Client: The target is UPF0102 protein CO149_00475, from Nitrospirota.

Target sequence: MTTPSQQFGRSAEELAEEWLRKKGYRILERNLRVGRGELDLIAQHHDTLVFIEVKGRRTNQFGGAPYAIDARKKRQIIKLASSYLAQHGLSNQFCRFDVILIAGTTQGSPKLTHLEQAFEVSSSDWQW

Starting minibinder: MDYSGLSNKELVEELSKEVDRRVKETGKSLKEVLKEVAEENKDNPRAFQQLVIKRMVLIKQGKIPDN

A model of the two together, with the target as the first chain:
């Protein structure tokens, strides 16, 4: 049963899923617990498995600077993604790390920004 | 070194073989070799990313040693 406030205040993840499906992505996982962490969305797009971090704000403001994911969060996402791939036997699966920003989730006209390849894994991310 | 004409999967396979060869032949750490390979392949950051992820996955599965 959907109330008016629930209809206008859809979660950032729900909005991101709808956006991704319209763009041809297939959603595989939602709010997946991996060990002690959580991955927001995992989706398949063509031959690429995409790990998506969803960031929502209740107002339409993200500030003036481009969004930048903090290094600790980046390493957490990479670690969780590698664990997911290992659990599913997907060592050769091409993957990508995206961010979806959704502003104004409670204001009825949310703005969505999809940052494909929001970050890359580099040699400095190797912590072993 | 000429990786032109390879699919992304084929490129990752060739880079993985090269990393293995260098670790074996030079005795350098995997981290040192990955740093060298990253610089040599800076035009192919997506393939390098997949190489690193593949090795993380294989280590977590116990299929290669954690070096």
């Amino acid at each position: 049963m959907t109330t008016p406030s629930q209809q206008f205040g859809r979660s950032a993840e729900e909005l991101a899923e709808e956006w991704l499906r319209k763009k041809g992505y297939r959603i595989l996982e939602r709010n997946l617990r991996v060990g002690r962490g959580e991955l927001d969305l995992i989706a398949q797009h063509h031959d690429t498995l995409v790990f998506i971090e969803v960031k929502g704000r209740r107002t339409n403001q993200f500030g003036g600077a481009p969004y930048a994911i903090d290094a600790r969060k980046k390493r957490q996402i990479i670690k969780l993604a590698s664990s997911y791939l290992a659990q599913h036997g997907l060592s050769n699966q091409f993957c990508r790390f995206d961010v979806i920003l959704i502003a104004g989730t409670t204001q009825g006209s949310p703005k969505l920004t999809h940052l494909e390849q929001a970050f890359e894994v580099s040699s400095s991310d190797w912590q072993w | 070194m000429d990786y032109s004409g390879l699919s992304n999967k084929e490129l990752v396979e060739e880079l993985s073989k090269e990393v293995d060869r260098r670790v074996k032949e030079t005795g350098k750490s995997l981290k040192e070799v990955l740093k060298e390979v990253a610089e040599e392949n800076k035009d192919n950051p997506r393939a390098f990313q997949q190489l690193v992820i593949k090795r993380m996955v294989l280590i977590k599965q116990g299929k290669i040693p954690d070096n």

Consultant: Every structure here is a model and every binding outcome a prediction, with nothing measured.

Client: V to A at binder position 57: keep or toss?

Consultant: Toss; predicted binding worsens sharply. V57, on helix 3, nestles among the target's S82, L85, A86 and S91. Alanine reaches only the last two, probably leaving that space underfilled.

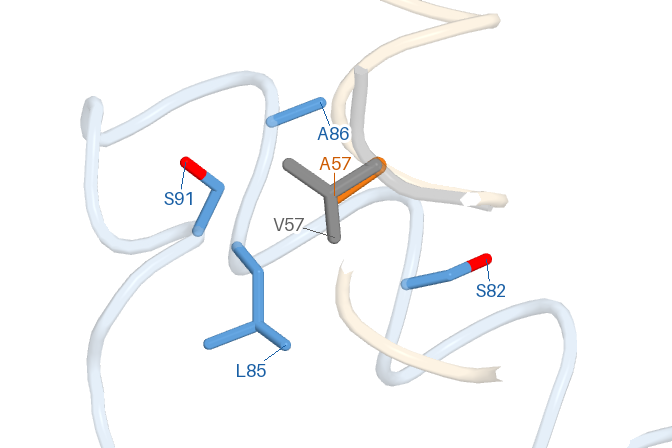
V to A at position 57, with the old side chain gray, the new one orange, and target S82, L85, A86 and S91 blue. Throughout, dashed lines are the polar contacts of just the one model drawn; some don't hold up in repeat predictions, and the text doesn't count them.

Client: Is Q to G at position 61 bad news?

Consultant: Yes, very bad news for predicted binding. Q61 rests against target A86 and hydrogen-bonds to its backbone. Glycine loses the bond and most of the contact, and may also loosen the helix.

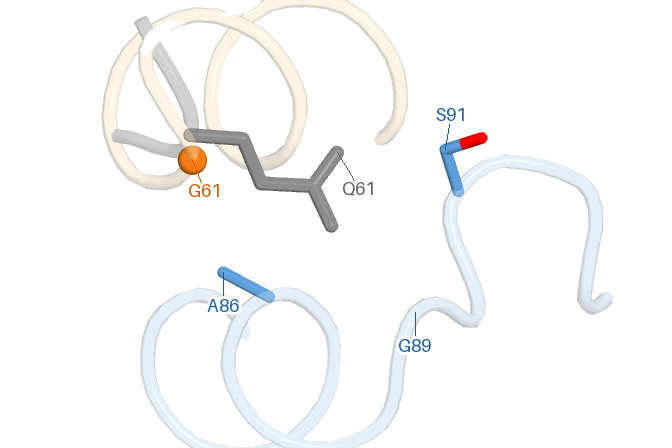
Q to G at position 61, near target A86, G89 and S91.

Client: Assume S to E at position 4, I to M at 53, I to V at 59 and K to L at 63. Is binding predicted to drop?

Consultant: No, it is predicted to stay about level, so the incumbent stands. Methionine keeps isoleucine's contacts with target C95, F97 and V121 and adds A81 and S82. V59 still meets target W126, while positions 4 and 63 make no lasting contact.

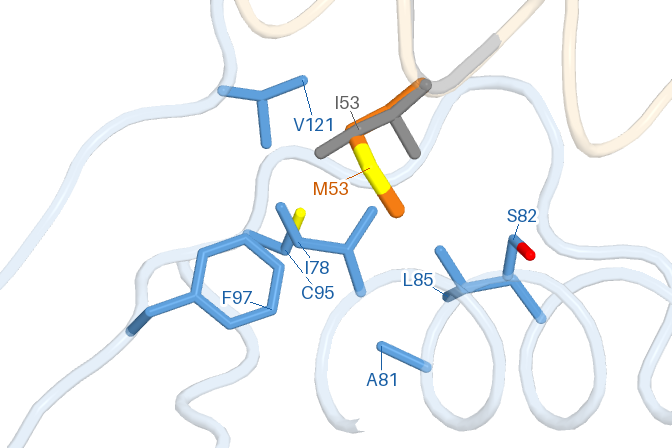
I to M at position 53, among target A81, S82, C95, F97 and V121.

Client: A to L at position 38, R to Y at 46, F to A at 48 and Q to E at 61: keep or toss?

Consultant: Toss; modelled binding worsens. L38 settles against target S123, but position 48 lets go of S122 and S123, and position 46 of Q117. Glutamate cannot donate glutamine's hydrogen bond to the target's A86 backbone. Any of these losses could contribute.

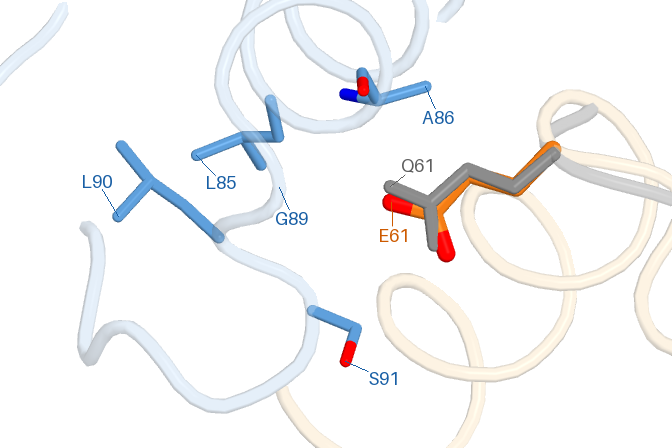
Q to E at position 61, near target A86 and G89.

Client: Is it bad news to combine Q to L at position 50, M to I at 56, V to K at 57 and Q to W at 61?

Consultant: Yes, predicted binding is far worse. The binder cannot be placed reliably, so its new contacts are unknown. Plausibly it suffers from losing both glutamines' hydrogen bonds to the target backbone and putting a charge in valine's snug site.

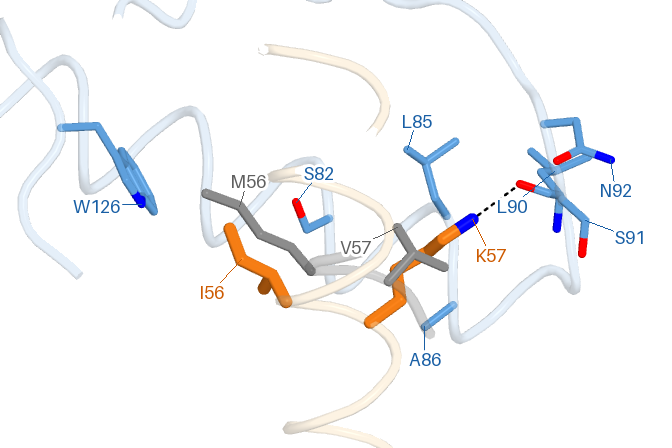
V to K at position 57 and M to I at 56, near target S82, L85 and W126.

Client: Assume K to E at position 31, R to Y at 46, K to F at 54 and M to D at 56. Does binding drop?

Consultant: No, it is expected to stay about level, and the incumbent remains. Hydrogen bonds to target Q117 and N92 disappear, and D56 only grazes the surface methionine covered. New contacts from the binder's N8 and K9 to target T48 and D47 may compensate.

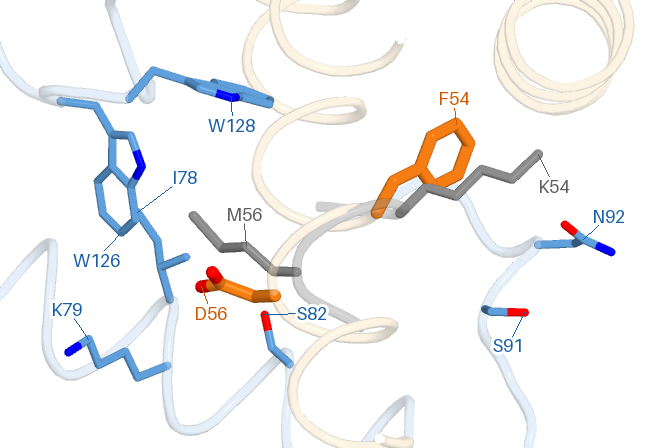
M to D at position 56 and K to F at 54, near target I78, N92 and W126.

Client: L to K at position 34: keep or toss?

Consultant: Keep; predicted binding improves, giving a new incumbent. Lysine's long aliphatic stem can lie against target W126, as leucine does. That tryptophan gains the binder's F48 and L51 as partners and loses L30, M56 and I59, so the benefit may come from repacking.

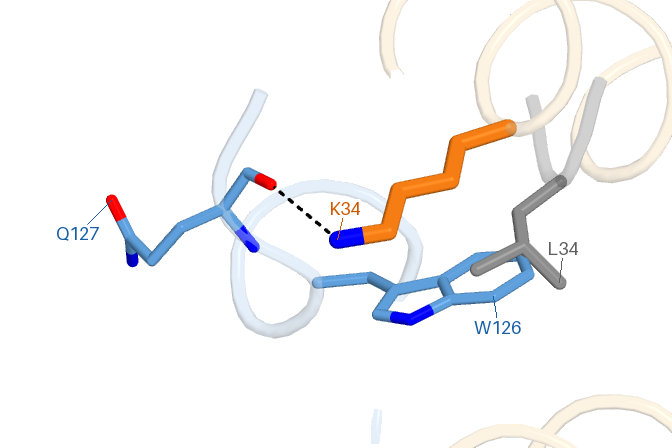
L to K at position 34, beside target W126 and Q127.

Client: Are V to N at position 57 and L to I at 58 bad news?

Consultant: Yes, computed binding falls steeply. N57 merely brushes target A86, I58 loses a faint contact with target S91, and the binder shifts. Polar asparagine probably suits valine's site poorly, though this round does not separate the substitutions.

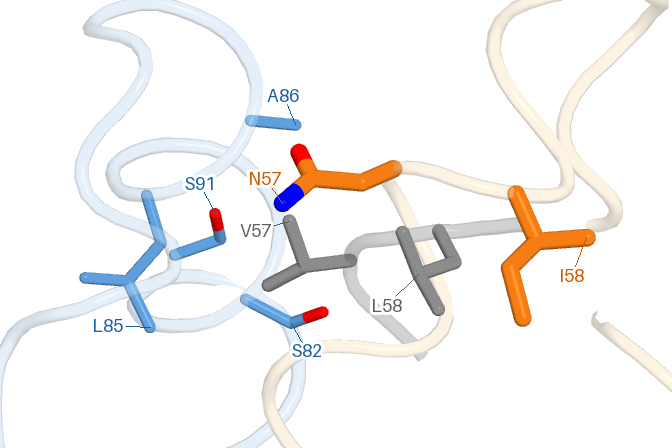
V to N at position 57 and L to I at 58, near target L85, A86 and S91.

Client: Assume L to Q at position 30 and K to R at 60. Is a drop predicted?

Consultant: No, binding is predicted to rise, and both join the incumbent. Local contacts do not explain it: position 30 has no stable partner either way, and R60 keeps lysine's hydrogen bond to target S83 while losing A86. Elsewhere, the binder's N8 and K9 gain hydrogen bonds around target D47 and T48.

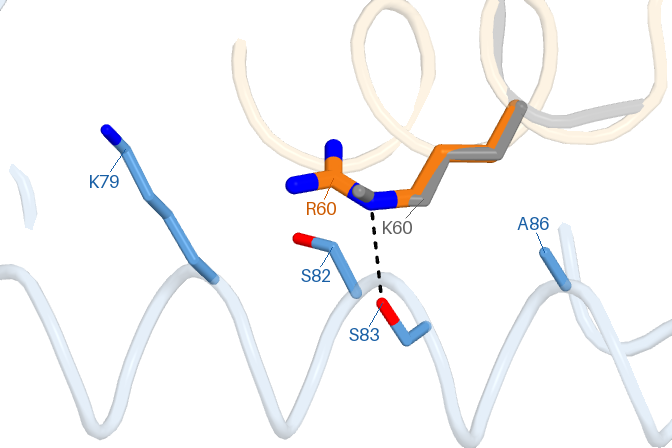
K to R at position 60, near target S82, S83 and A86.

Client: K to L at position 34, N to F at 41, R to L at 60 and D to A at 66: keep or toss?

Consultant: Keep all four; modelled binding improves. L34 returns to target W126 from W128, joined by the binder's Q30 and K31. L60 trades target S83 for A86 and W128, A66 also reaches W128, and F41 finds no regular partner. Nonpolar cover for both tryptophans may be the advantage.

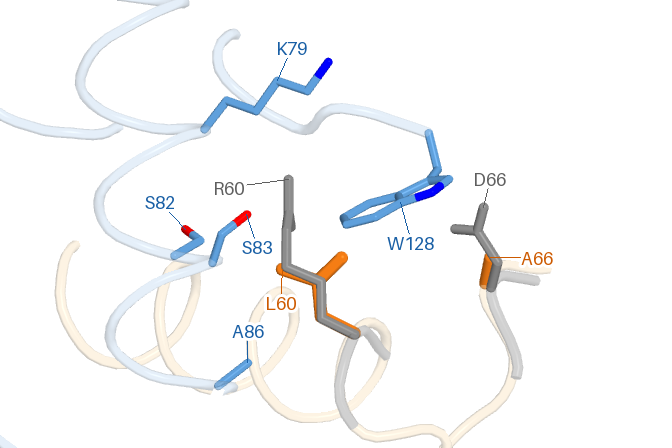
R to L at position 60 and D to A at 66, near target S82, A86 and W128.

Client: Are K to F at position 31 and L to W at 60 bad news?

Consultant: Yes, predicted binding is much weaker. Position 31 still touches target W126. W60 gains target K79, S83 and a hydrogen bond to S82, but leaves W128. Its bulk may fit poorly, although F31 could share the blame.

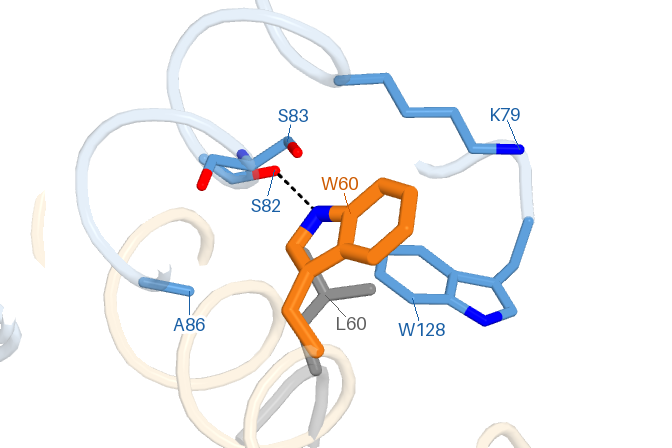
L to W at position 60, near target K79, S82, S83 and W128.

Client: Assume K to Q at position 24, Q to L at 30, K to Q at 54 and A to D at 66. Does binding drop?

Consultant: Yes, a large drop is predicted, which the contacts do not explain. Position 24 stays off the interface, while the others keep their target partners W126, N92 and W128, with Q54 adding S91. Restoring a charge beside target W128 is one possible cost.

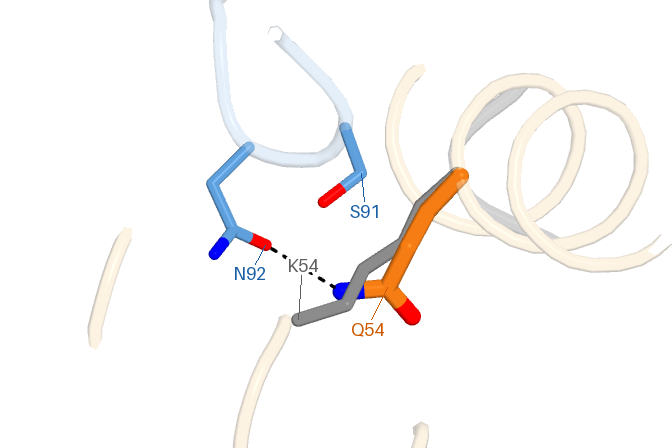
K to Q at position 54, beside target S91 and N92.

Client: Q to Y at position 61: keep or toss?

Consultant: Toss; computed binding worsens greatly. Tyrosine still leans on target A86 but lacks the backbone hydrogen bond. Glycine and glutamate lose it too, suggesting that the bond matters.

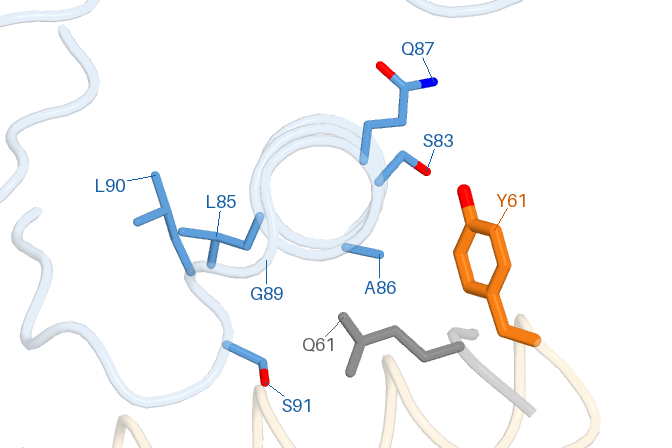
Q to Y at position 61, near target A86, Q87 and G89.

Client: Is it bad news to combine N to H at position 8, L to K at 34, K to Y at 54 and M to Y at 56?

Consultant: Yes, predicted binding is far worse, and the binder sits differently. H8 leaves target F94, Y54 loses the bond to target N92, and Y56 exchanges both target tryptophans for I78. K34 touches both, yet its earlier benefit does not rescue this combination.

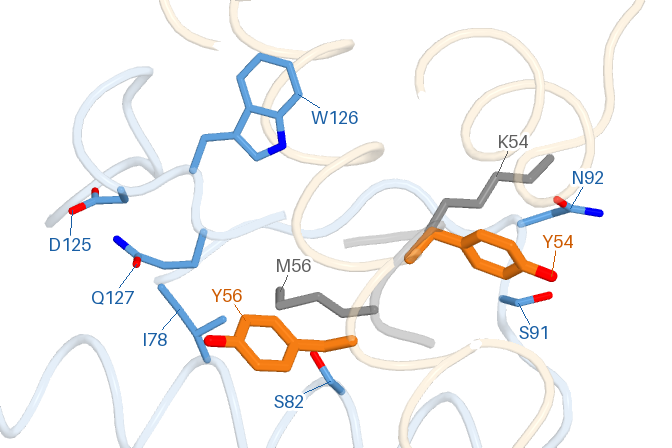
M to Y at position 56 and K to Y at 54, near target I78, S91 and N92.

Client: Assume V to I at position 57. Is binding expected to drop?

Consultant: Yes, it is predicted to drop. Isoleucine retains target L85, A86 and S91 but loses S82, and the binder's I53 parts from target C95. Even one extra carbon seems to disturb the fit.

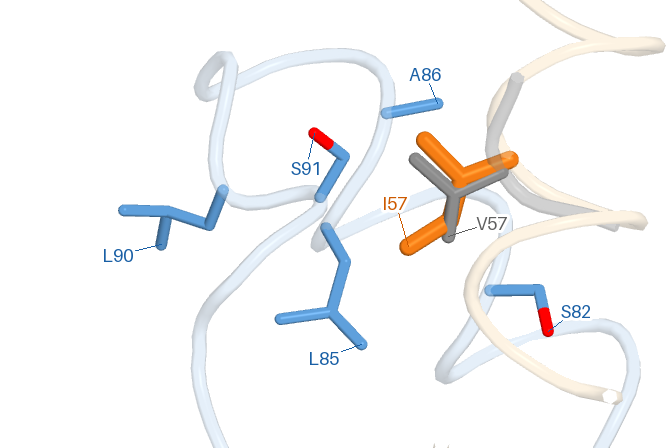
V to I at position 57, among target S82, L85, A86 and S91.

Client: L to T at position 34 and M to V at 56: keep or toss?

Consultant: Toss; modelled binding worsens sharply. V56 keeps both target tryptophans, but T34 moves from W126 to W128, and the binder's Q30 and I59 also lose W126. These shorter, beta-branched residues may cover that ring less well and weaken their helices.

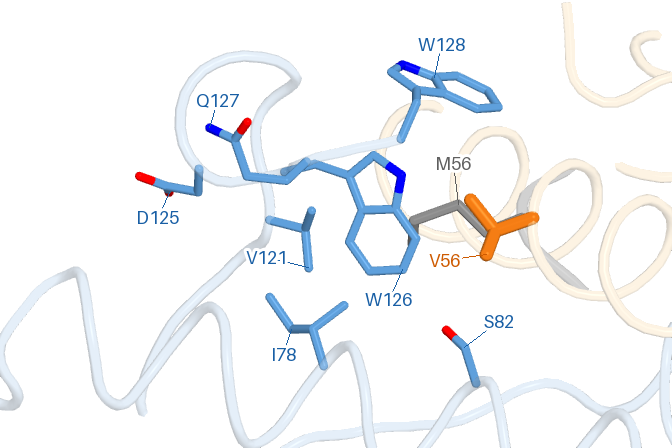
M to V at position 56, near target W126 and W128.

Client: Which design comes out best?

Consultant: The incumbent from round ten, predicted to bind far better than the start. It carries L to Q at position 30, N to F at 41, K to L at 60 and D to A at 66, with position 34 back to leucine.

Final sequence: MDYSGLSNKELVEELSKEVDRRVKETGKSQKEVLKEVAEEFKDNPRAFQQLVIKRMVLILQGKIPAN

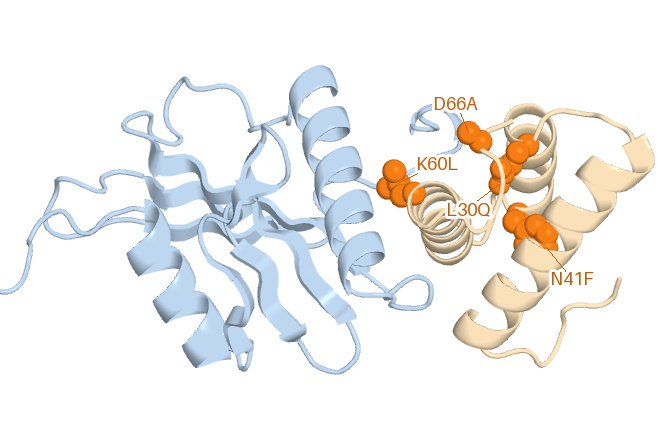
The final complex, with the target pale blue, the binder pale orange and side chains differing from the start as orange spheres.

Client: What does this target want from a binder?

Consultant: The predictions favor an interface built on helix 3, most clearly a compact valine at 57 against target L85 and a glutamine at 61 bonding to the target's A86 backbone. The binder's Q49, Q50 and K54 add hydrogen bonds, and nonpolar I53 meets target C95, F97 and V121, though none is tested alone.

They also appear to favor nonpolar cover for target W126 and W128, supplied by the binder's L34, M56, I59, L60 and A66. Context matters there, since lysine at 34 helps once and aspartate at 56 is tolerated in one combination. They disfavor shrinking, enlarging or adding polarity at 57, replacing Q61 and, less certainly, bulky aromatics at 56 or 60.